# Substitutions in a nanobody designed against a Vibrio HD/PDEase domain-containing protein

The target was an HD/PDEase domain-containing protein from Vibrio.

Target sequence: MNNELEIKLESIAAQSMKKSDPSHDMMHVNRVVKNCKYLSRFYQNVDMDVLITAAYLHDVISYPKNSDENKDASRHAAEYASQLIREIPDFQEEKVNQLKHVIQAHSYSSQIEAMSIEAQILQDADRLDALGAIGIARCFIVGGKFASSISHPSEPNPTVHQRPLDDKNYIVDHFYKKLLKLEQKLNTEAAKEIARARVLFMQDFLTHLYEEMAI

Starting nanobody, numbered sequentially along the chain: QVQLQESGGGLVQAGSSLRLACAATGSTFSRYIMGWYRQAPGKQRGMVAIISEGGATNYADSVKGRFTISRDNAKNTVYLQMNSLKPEDTATYYCHADRDGYGYPGAGFYDYWGQGTQVTVSS

Structure prediction before any mutation:
């Protein structure tokens, strides 16, 4: 991946992601790109043009987290990315199908298995951004947009009495329904290392949160 | 700053083993991706092995199964155990430290190289 190609990709991604807060969207994209670059160092024969292009373009189409359309987001993003890449003569046309697979498979909500190392790395890189301090911040930003409560009013820790999880109404429940389980679903050992530290931080956050809520 | 000092190089016969060590001084060793690189005359410097803080590794195909990288964060030292040495392994071996900040608050982008140690494998 040369610097000239990367600058073009960042510009194309920023222009394509213009809705309510393009600055926040591009901040996520840039963190995912950084994660991809880090993880790629621990694997052989990673096609960096495919991986980094996919990382910049993986969110060019996105839907609200709780919409039915979210299952189609990665497929639509892959199709749109293939159109955008035609404006970049530096990207090799024979890699376009590989690029589409990497983007299509990046979200587990798409239910497409990651068949290449690039797809596995992008999945891990994206999931790492849902963990740790940044993951906590992003989780509460999304919850605030949907008017979710921080936690259940009388049972903030859902594991004490094994109550059913409701992450549409209670932000804390999303930690147990999805976020704290992501470490086990990562593809690469390098990503699992980062995730371990980030999950421990999130668990410590929850411990302090429950202490401050103690009735 | 990090300073790196390699040791353990030498002249050996094919089939022999060597253990390279790289001692790091100057800052927190555990926050670095450590590695061994080698350069034969007329060739570009190439990765031999790298190891993350938590022990994730990557090896060049030509050394897989023969070389093992390990690290001791308490001693600020990274090792390269080289078994079944071949004449093609003859090169100057360089220790490298790379701090890229993934998962580690306050890390900058630093890379440091050792002076190199010669490994010569005779047939």

Nothing was measured in the laboratory; all structures and effects on binding were computed predictions.

1. The first candidate combined p.Glu53Pro in CDR2 with p.Asp100Tyr in CDR3, and the pair was predicted to strengthen binding. Glu53 had made no steady contact, whereas Pro53 grazed target Tyr38 and Glu193. Tyr100 kept the aspartate's light contacts with target Lys34 and Tyr38, though not Arg41. Binder Gly55 and Ala56 lost their backbone hydrogen bonds to Glu193. Removing negative charge near that glutamate may have helped, but neither substitution could be credited alone. Both entered the working design.

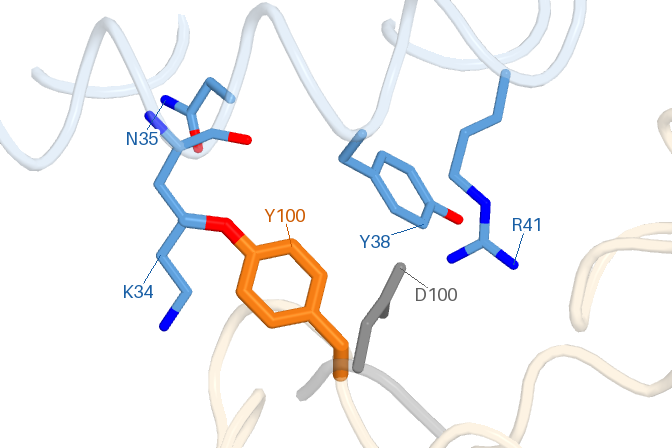
The site of p.Asp100Tyr, with the old side chain gray, the new one orange, and target Lys34, Asn35, Tyr38 and Arg41 blue. The close-ups each come from a single predicted structure, whose polar contacts are dashed; only those that persist from model to model count as bonds in the text.

2. In CDR2, p.Tyr59His was computed to be binding-neutral. Both residues hydrogen-bonded to target Gln44 through their backbone, which probably made the side chain unimportant. Binder Ile33 lost its packing against target Arg41 at no evident cost. Tyr59 was retained.

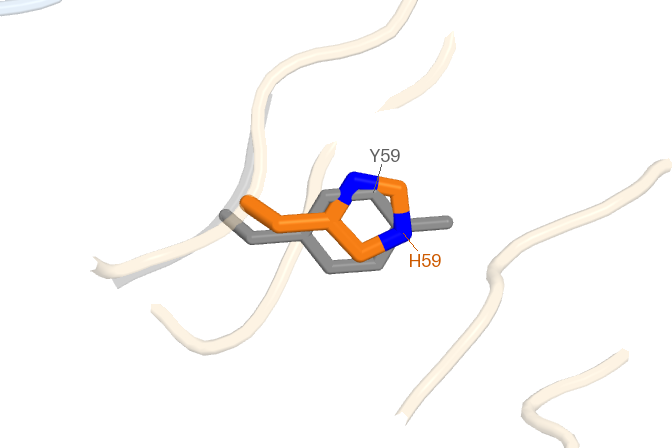
The site of p.Tyr59His, with no target residue near enough to draw.

3. The binder bearing p.Ile33Val in CDR1 outperformed the working design in the predictions. Valine, shorter by one carbon, still lay against target Tyr38 and Phe42 but gave up Arg41, and binder Gly55 regained its backbone hydrogen bond to target Glu193. The smaller hydrophobic group may have let the neighbouring loop settle better. Val33 was carried forward.

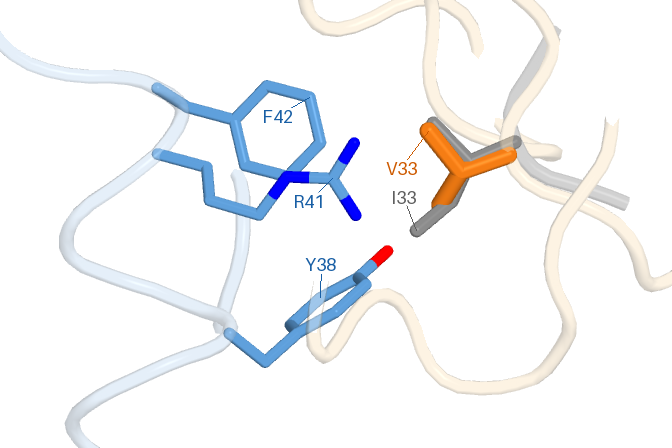
Substitution p.Ile33Val beside target Tyr38, Arg41 and Phe42.

4. Put simply, p.Tyr59Ile was expected to leave the binder sticking to the target much as before. The backbone hydrogen bond to target Gln44 again survived a change of side chain, although binder Ala56 no longer rested against target Phe42. The working design was unchanged.

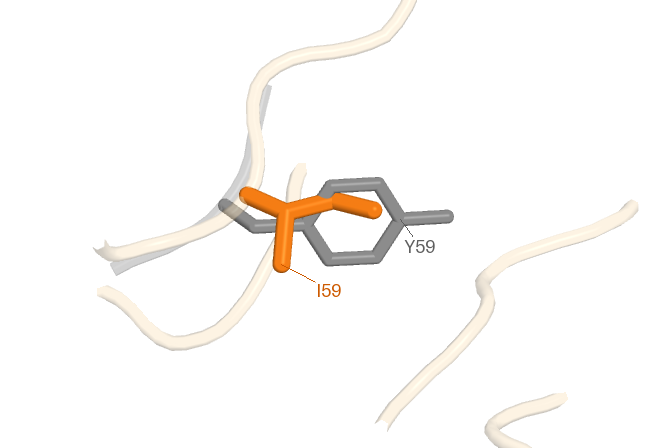
Substitution p.Tyr59Ile, with no target residue within drawing range.

5. The prediction for p.Pro53Ile was that it weakened binding. Proline had brushed target Tyr38 and Glu193, while isoleucine brushed only Glu193. Binder Ala56 lost its packing against target Phe42, but the previous candidate had tolerated that loss, so the contacts explained little. Proline's rigid ring may have held CDR2 in a useful shape, and it was kept.

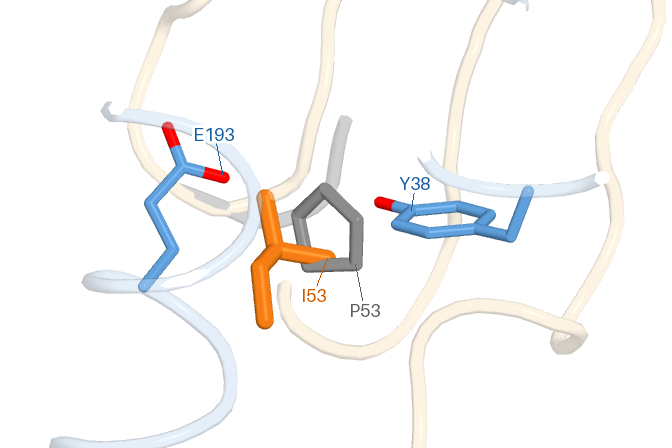
Substitution p.Pro53Ile near target Tyr38 and Glu193.

6. In CDR2, p.Ile50Arg was a large loss for predicted binding. Isoleucine had nestled against target Arg41 and Phe42, and with arginine the binder could not be placed reliably. A long cationic side chain plausibly crowded this patch and repelled Arg41. Ile50 stayed.

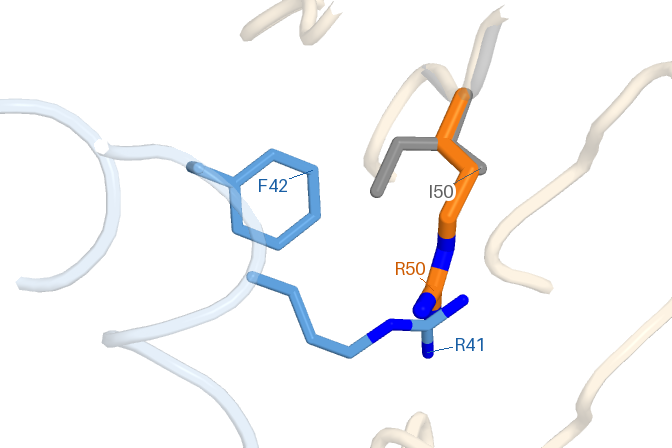
The p.Ile50Arg variant laid onto the earlier design's pose, with target Arg41 and Phe42.

7. The binder bearing p.Asn58Val in CDR2 and p.Gly101Tyr in CDR3 fell far short of the working design in the calculations. Asn58 had hydrogen-bonded to target Gln44 and the backbone of Arg41 while lying against Arg41 and Phe42; Gly101 had lacked any steady contact. The candidate yielded no trustworthy bound arrangement and was dropped. Valine's side chain cannot replace an amide's hydrogen bonds, but a tyrosine at 101 might also have distorted CDR3.

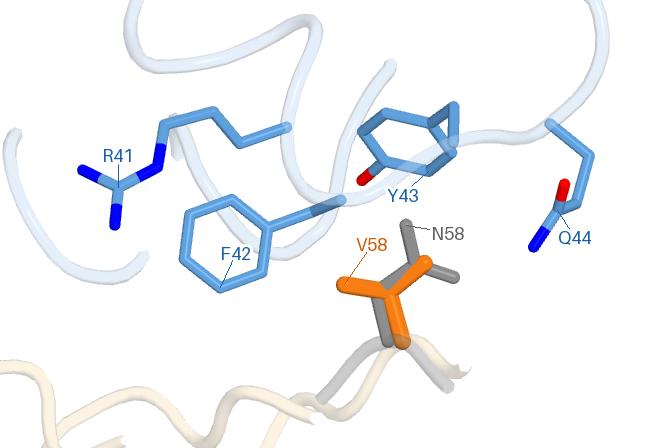
Substitution p.Asn58Val with target Arg41, Phe42, Tyr43 and Gln44.

8. In short, p.Gly54Leu with p.Gly55Ser made the modelled binder stick far less tightly. Both CDR2 glycines had made backbone hydrogen bonds to target Glu193, whereas Leu54 merely leaned on it and Ser55 scarcely reached it. Binder Ala56 also lost its packing against target Phe42 and Ala190. The turn may have needed glycine's conformational freedom at one or both positions, and neither substitution was kept.

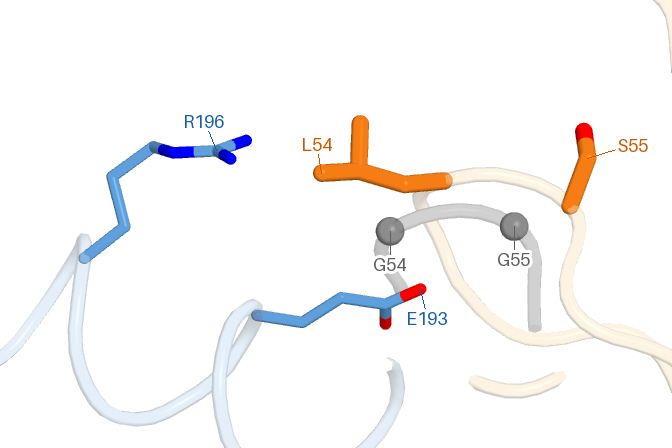
Substitutions p.Gly54Leu and p.Gly55Ser near target Glu193 and Arg196.

9. In CDR2, p.Ala56Leu was a large gain for predicted binding. Leucine preserved alanine's contacts with target Phe42 and Ala190 and extended to Glu189. It probably filled the space between these helical segments more completely, outweighing the loss of binder Gly55's backbone hydrogen bond to target Glu193. Leu56 joined the working design.

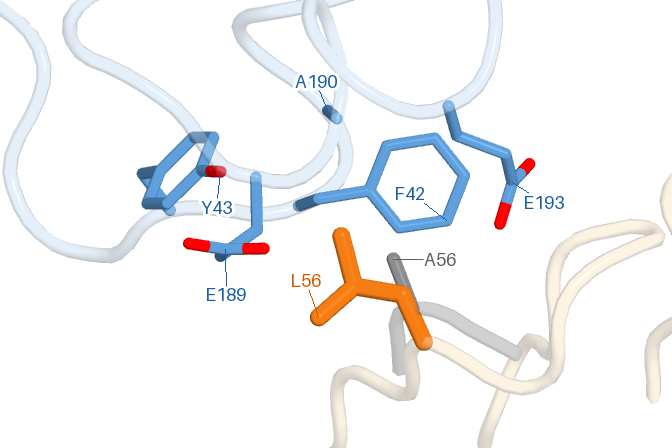
Substitution p.Ala56Leu among target Phe42, Tyr43, Glu189, Ala190 and Glu193.

10. The binder bearing p.Pro105Gln and p.Phe109Tyr was predicted to perform like the working design. Neither CDR3 position engaged the target steadily before or after, so the added polar groups apparently found no partner there. Neither was adopted.

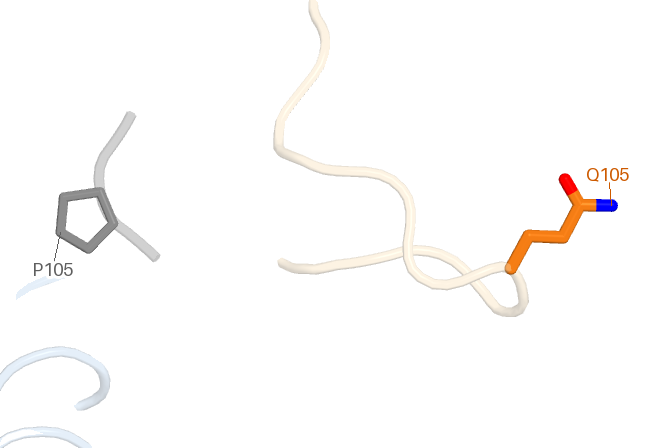
Substitution p.Pro105Gln, with the old binder laid onto the new pose and no target residue close enough to show.

11. Put plainly, p.Leu56Tyr was expected to make the binder hold the target far less tightly. Tyrosine still met target Phe42 and Glu189 but exchanged Ala190 for Tyr43. Its long, flat ring probably could not fit where leucine had, against the small Ala190. Leu56 remained.

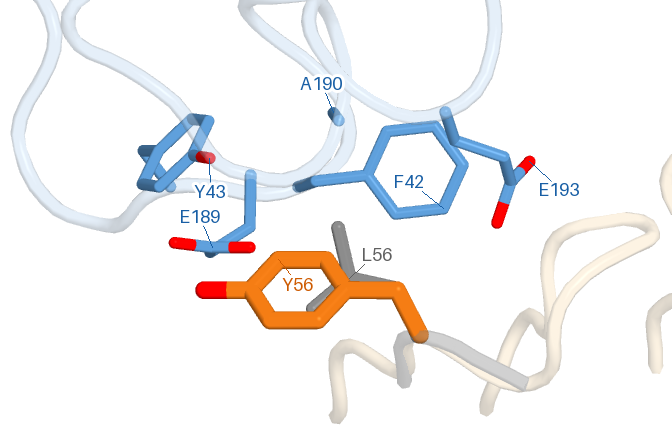
Substitution p.Leu56Tyr among target Phe42, Tyr43, Glu189, Ala190 and Glu193.

12. The calculations suggested that p.Asp98Asn in CDR3 weakened binding. The salt bridge to target Arg41 became a hydrogen bond, and new packing between binder Tyr104 and target Lys37 did not compensate. Since aspartate and asparagine are nearly alike in shape, the negative charge was probably what mattered. Asp98 was retained.

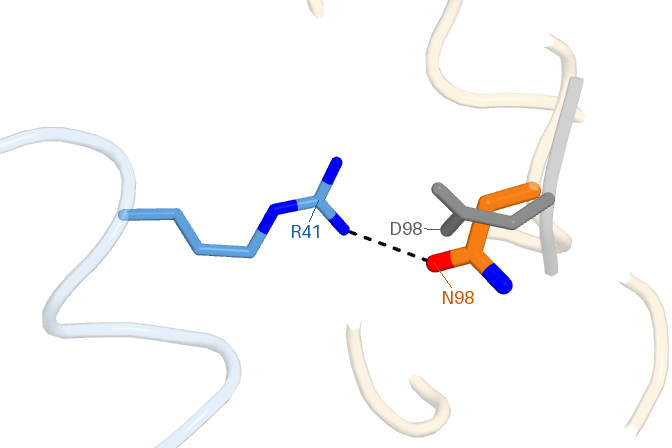
Substitution p.Asp98Asn opposite target Arg41.

13. Together, p.Leu56Thr and p.Pro105Asn were a loss for computed binding. Threonine kept target Phe42 and added hydrogen bonds to Glu193, but surrendered Glu189 and Ala190. Binder Asn58 gained packing against target Arg41, while position 105 still made no steady contact. Polar bonds seemed a poor exchange for leucine's nonpolar bulk, although the threonine was not examined alone. The pair was discarded.

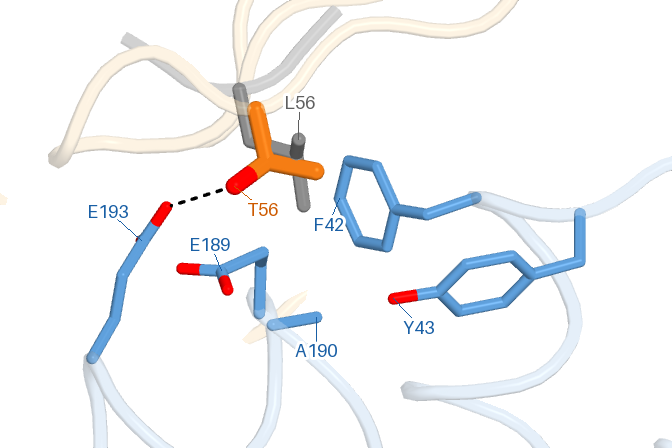
Substitution p.Leu56Thr among target Phe42, Tyr43, Glu189, Ala190 and Glu193.

14. The binder bearing p.Pro105Gln alone roughly matched the working design in predicted binding. Neither proline nor glutamine made a lasting contact with the target, in agreement with the tenth candidate. Pro105 stayed.

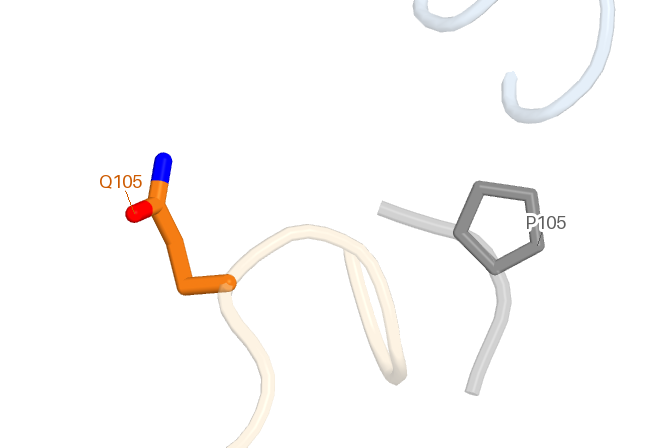
The lone p.Pro105Gln substitution, with the old binder laid onto the new pose and no target residue near enough to draw.

15. Simply stated, p.Gly54Arg loosened the binder's predicted grip. Arginine kept the backbone hydrogen bond to target Glu193 and added packing against Glu193 and Arg196, so the contacts alone did not explain the decline. Strain in the turn would fit both this candidate and the one containing Leu54, and repulsion from Arg196 may have contributed here. Gly54 was kept.

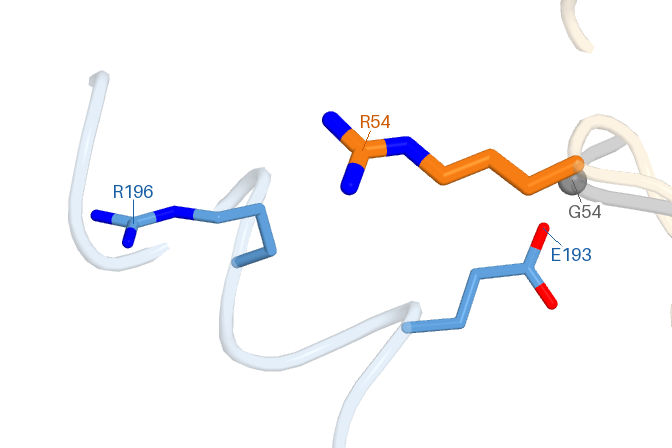
Substitution p.Gly54Arg beside target Glu193 and Arg196.

16. The expectation from modelling was that p.Ser52Arg in CDR2 greatly weakened binding. Serine had sat against target Phe42 and hydrogen-bonded to Glu193; with arginine, no dependable placement emerged. Although arginine can pair with glutamate, there was probably too little room for it here. Ser52 remained.

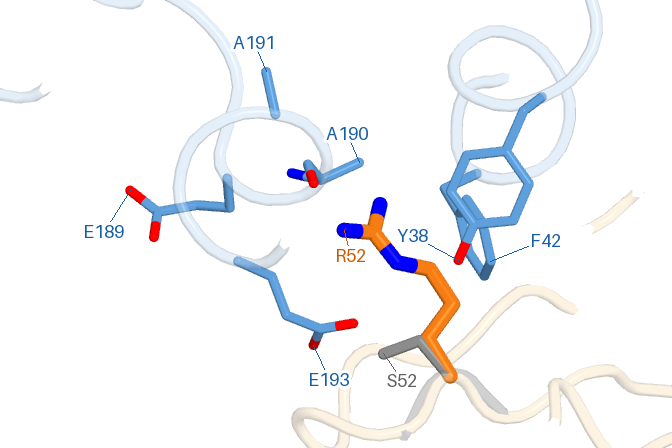
The p.Ser52Arg variant laid onto the earlier design's pose, with target residues including Tyr38, Phe42, Ala190 and Glu193.

The best design overall was the ninth candidate, which carried p.Ile33Val, p.Glu53Pro, p.Ala56Leu and p.Asp100Tyr. Its interface was modelled with confidence, and its predicted binding was far better than that of the starting nanobody.

Final sequence: QVQLQESGGGLVQAGSSLRLACAATGSTFSRYVMGWYRQAPGKQRGMVAIISPGGLTNYADSVKGRFTISRDNAKNTVYLQMNSLKPEDTATYYCHADRYGYGYPGAGFYDYWGQGTQVTVSS

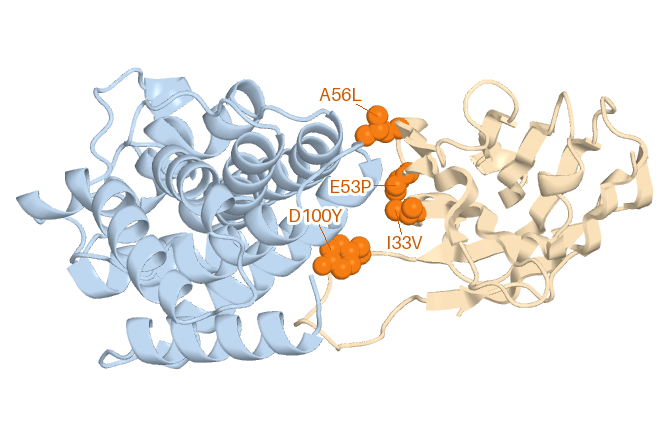
The whole final complex, with the target pale blue, the binder pale orange, and side chains that differ from the start as orange spheres.

The predictions favored a binder that covered target Tyr38 and Phe42 with closely fitting hydrophobic groups. On the binder, these were Val33, Ile50 and especially Leu56, which spanned target Phe42, Glu189 and Ala190. Binder Tyr100 also lay against Tyr38 in the final model, though its contribution was never isolated. Around this core, the preferred polar residues were an acidic Asp98 facing target Arg41, a small Ser52 bonding to target Glu193, and the amide of Asn58 reaching target Gln44 and the Arg41 backbone. The CDR2 turn fared best with Pro53, Gly54 and Gly55, whereas binder positions 59, 105 and 109 tolerated the substitutions tried. The predictions argued against arginine at binder positions 50, 52 or 54, against neutralizing position 98, and against a bulky aromatic or, less certainly, a small polar residue at position 56.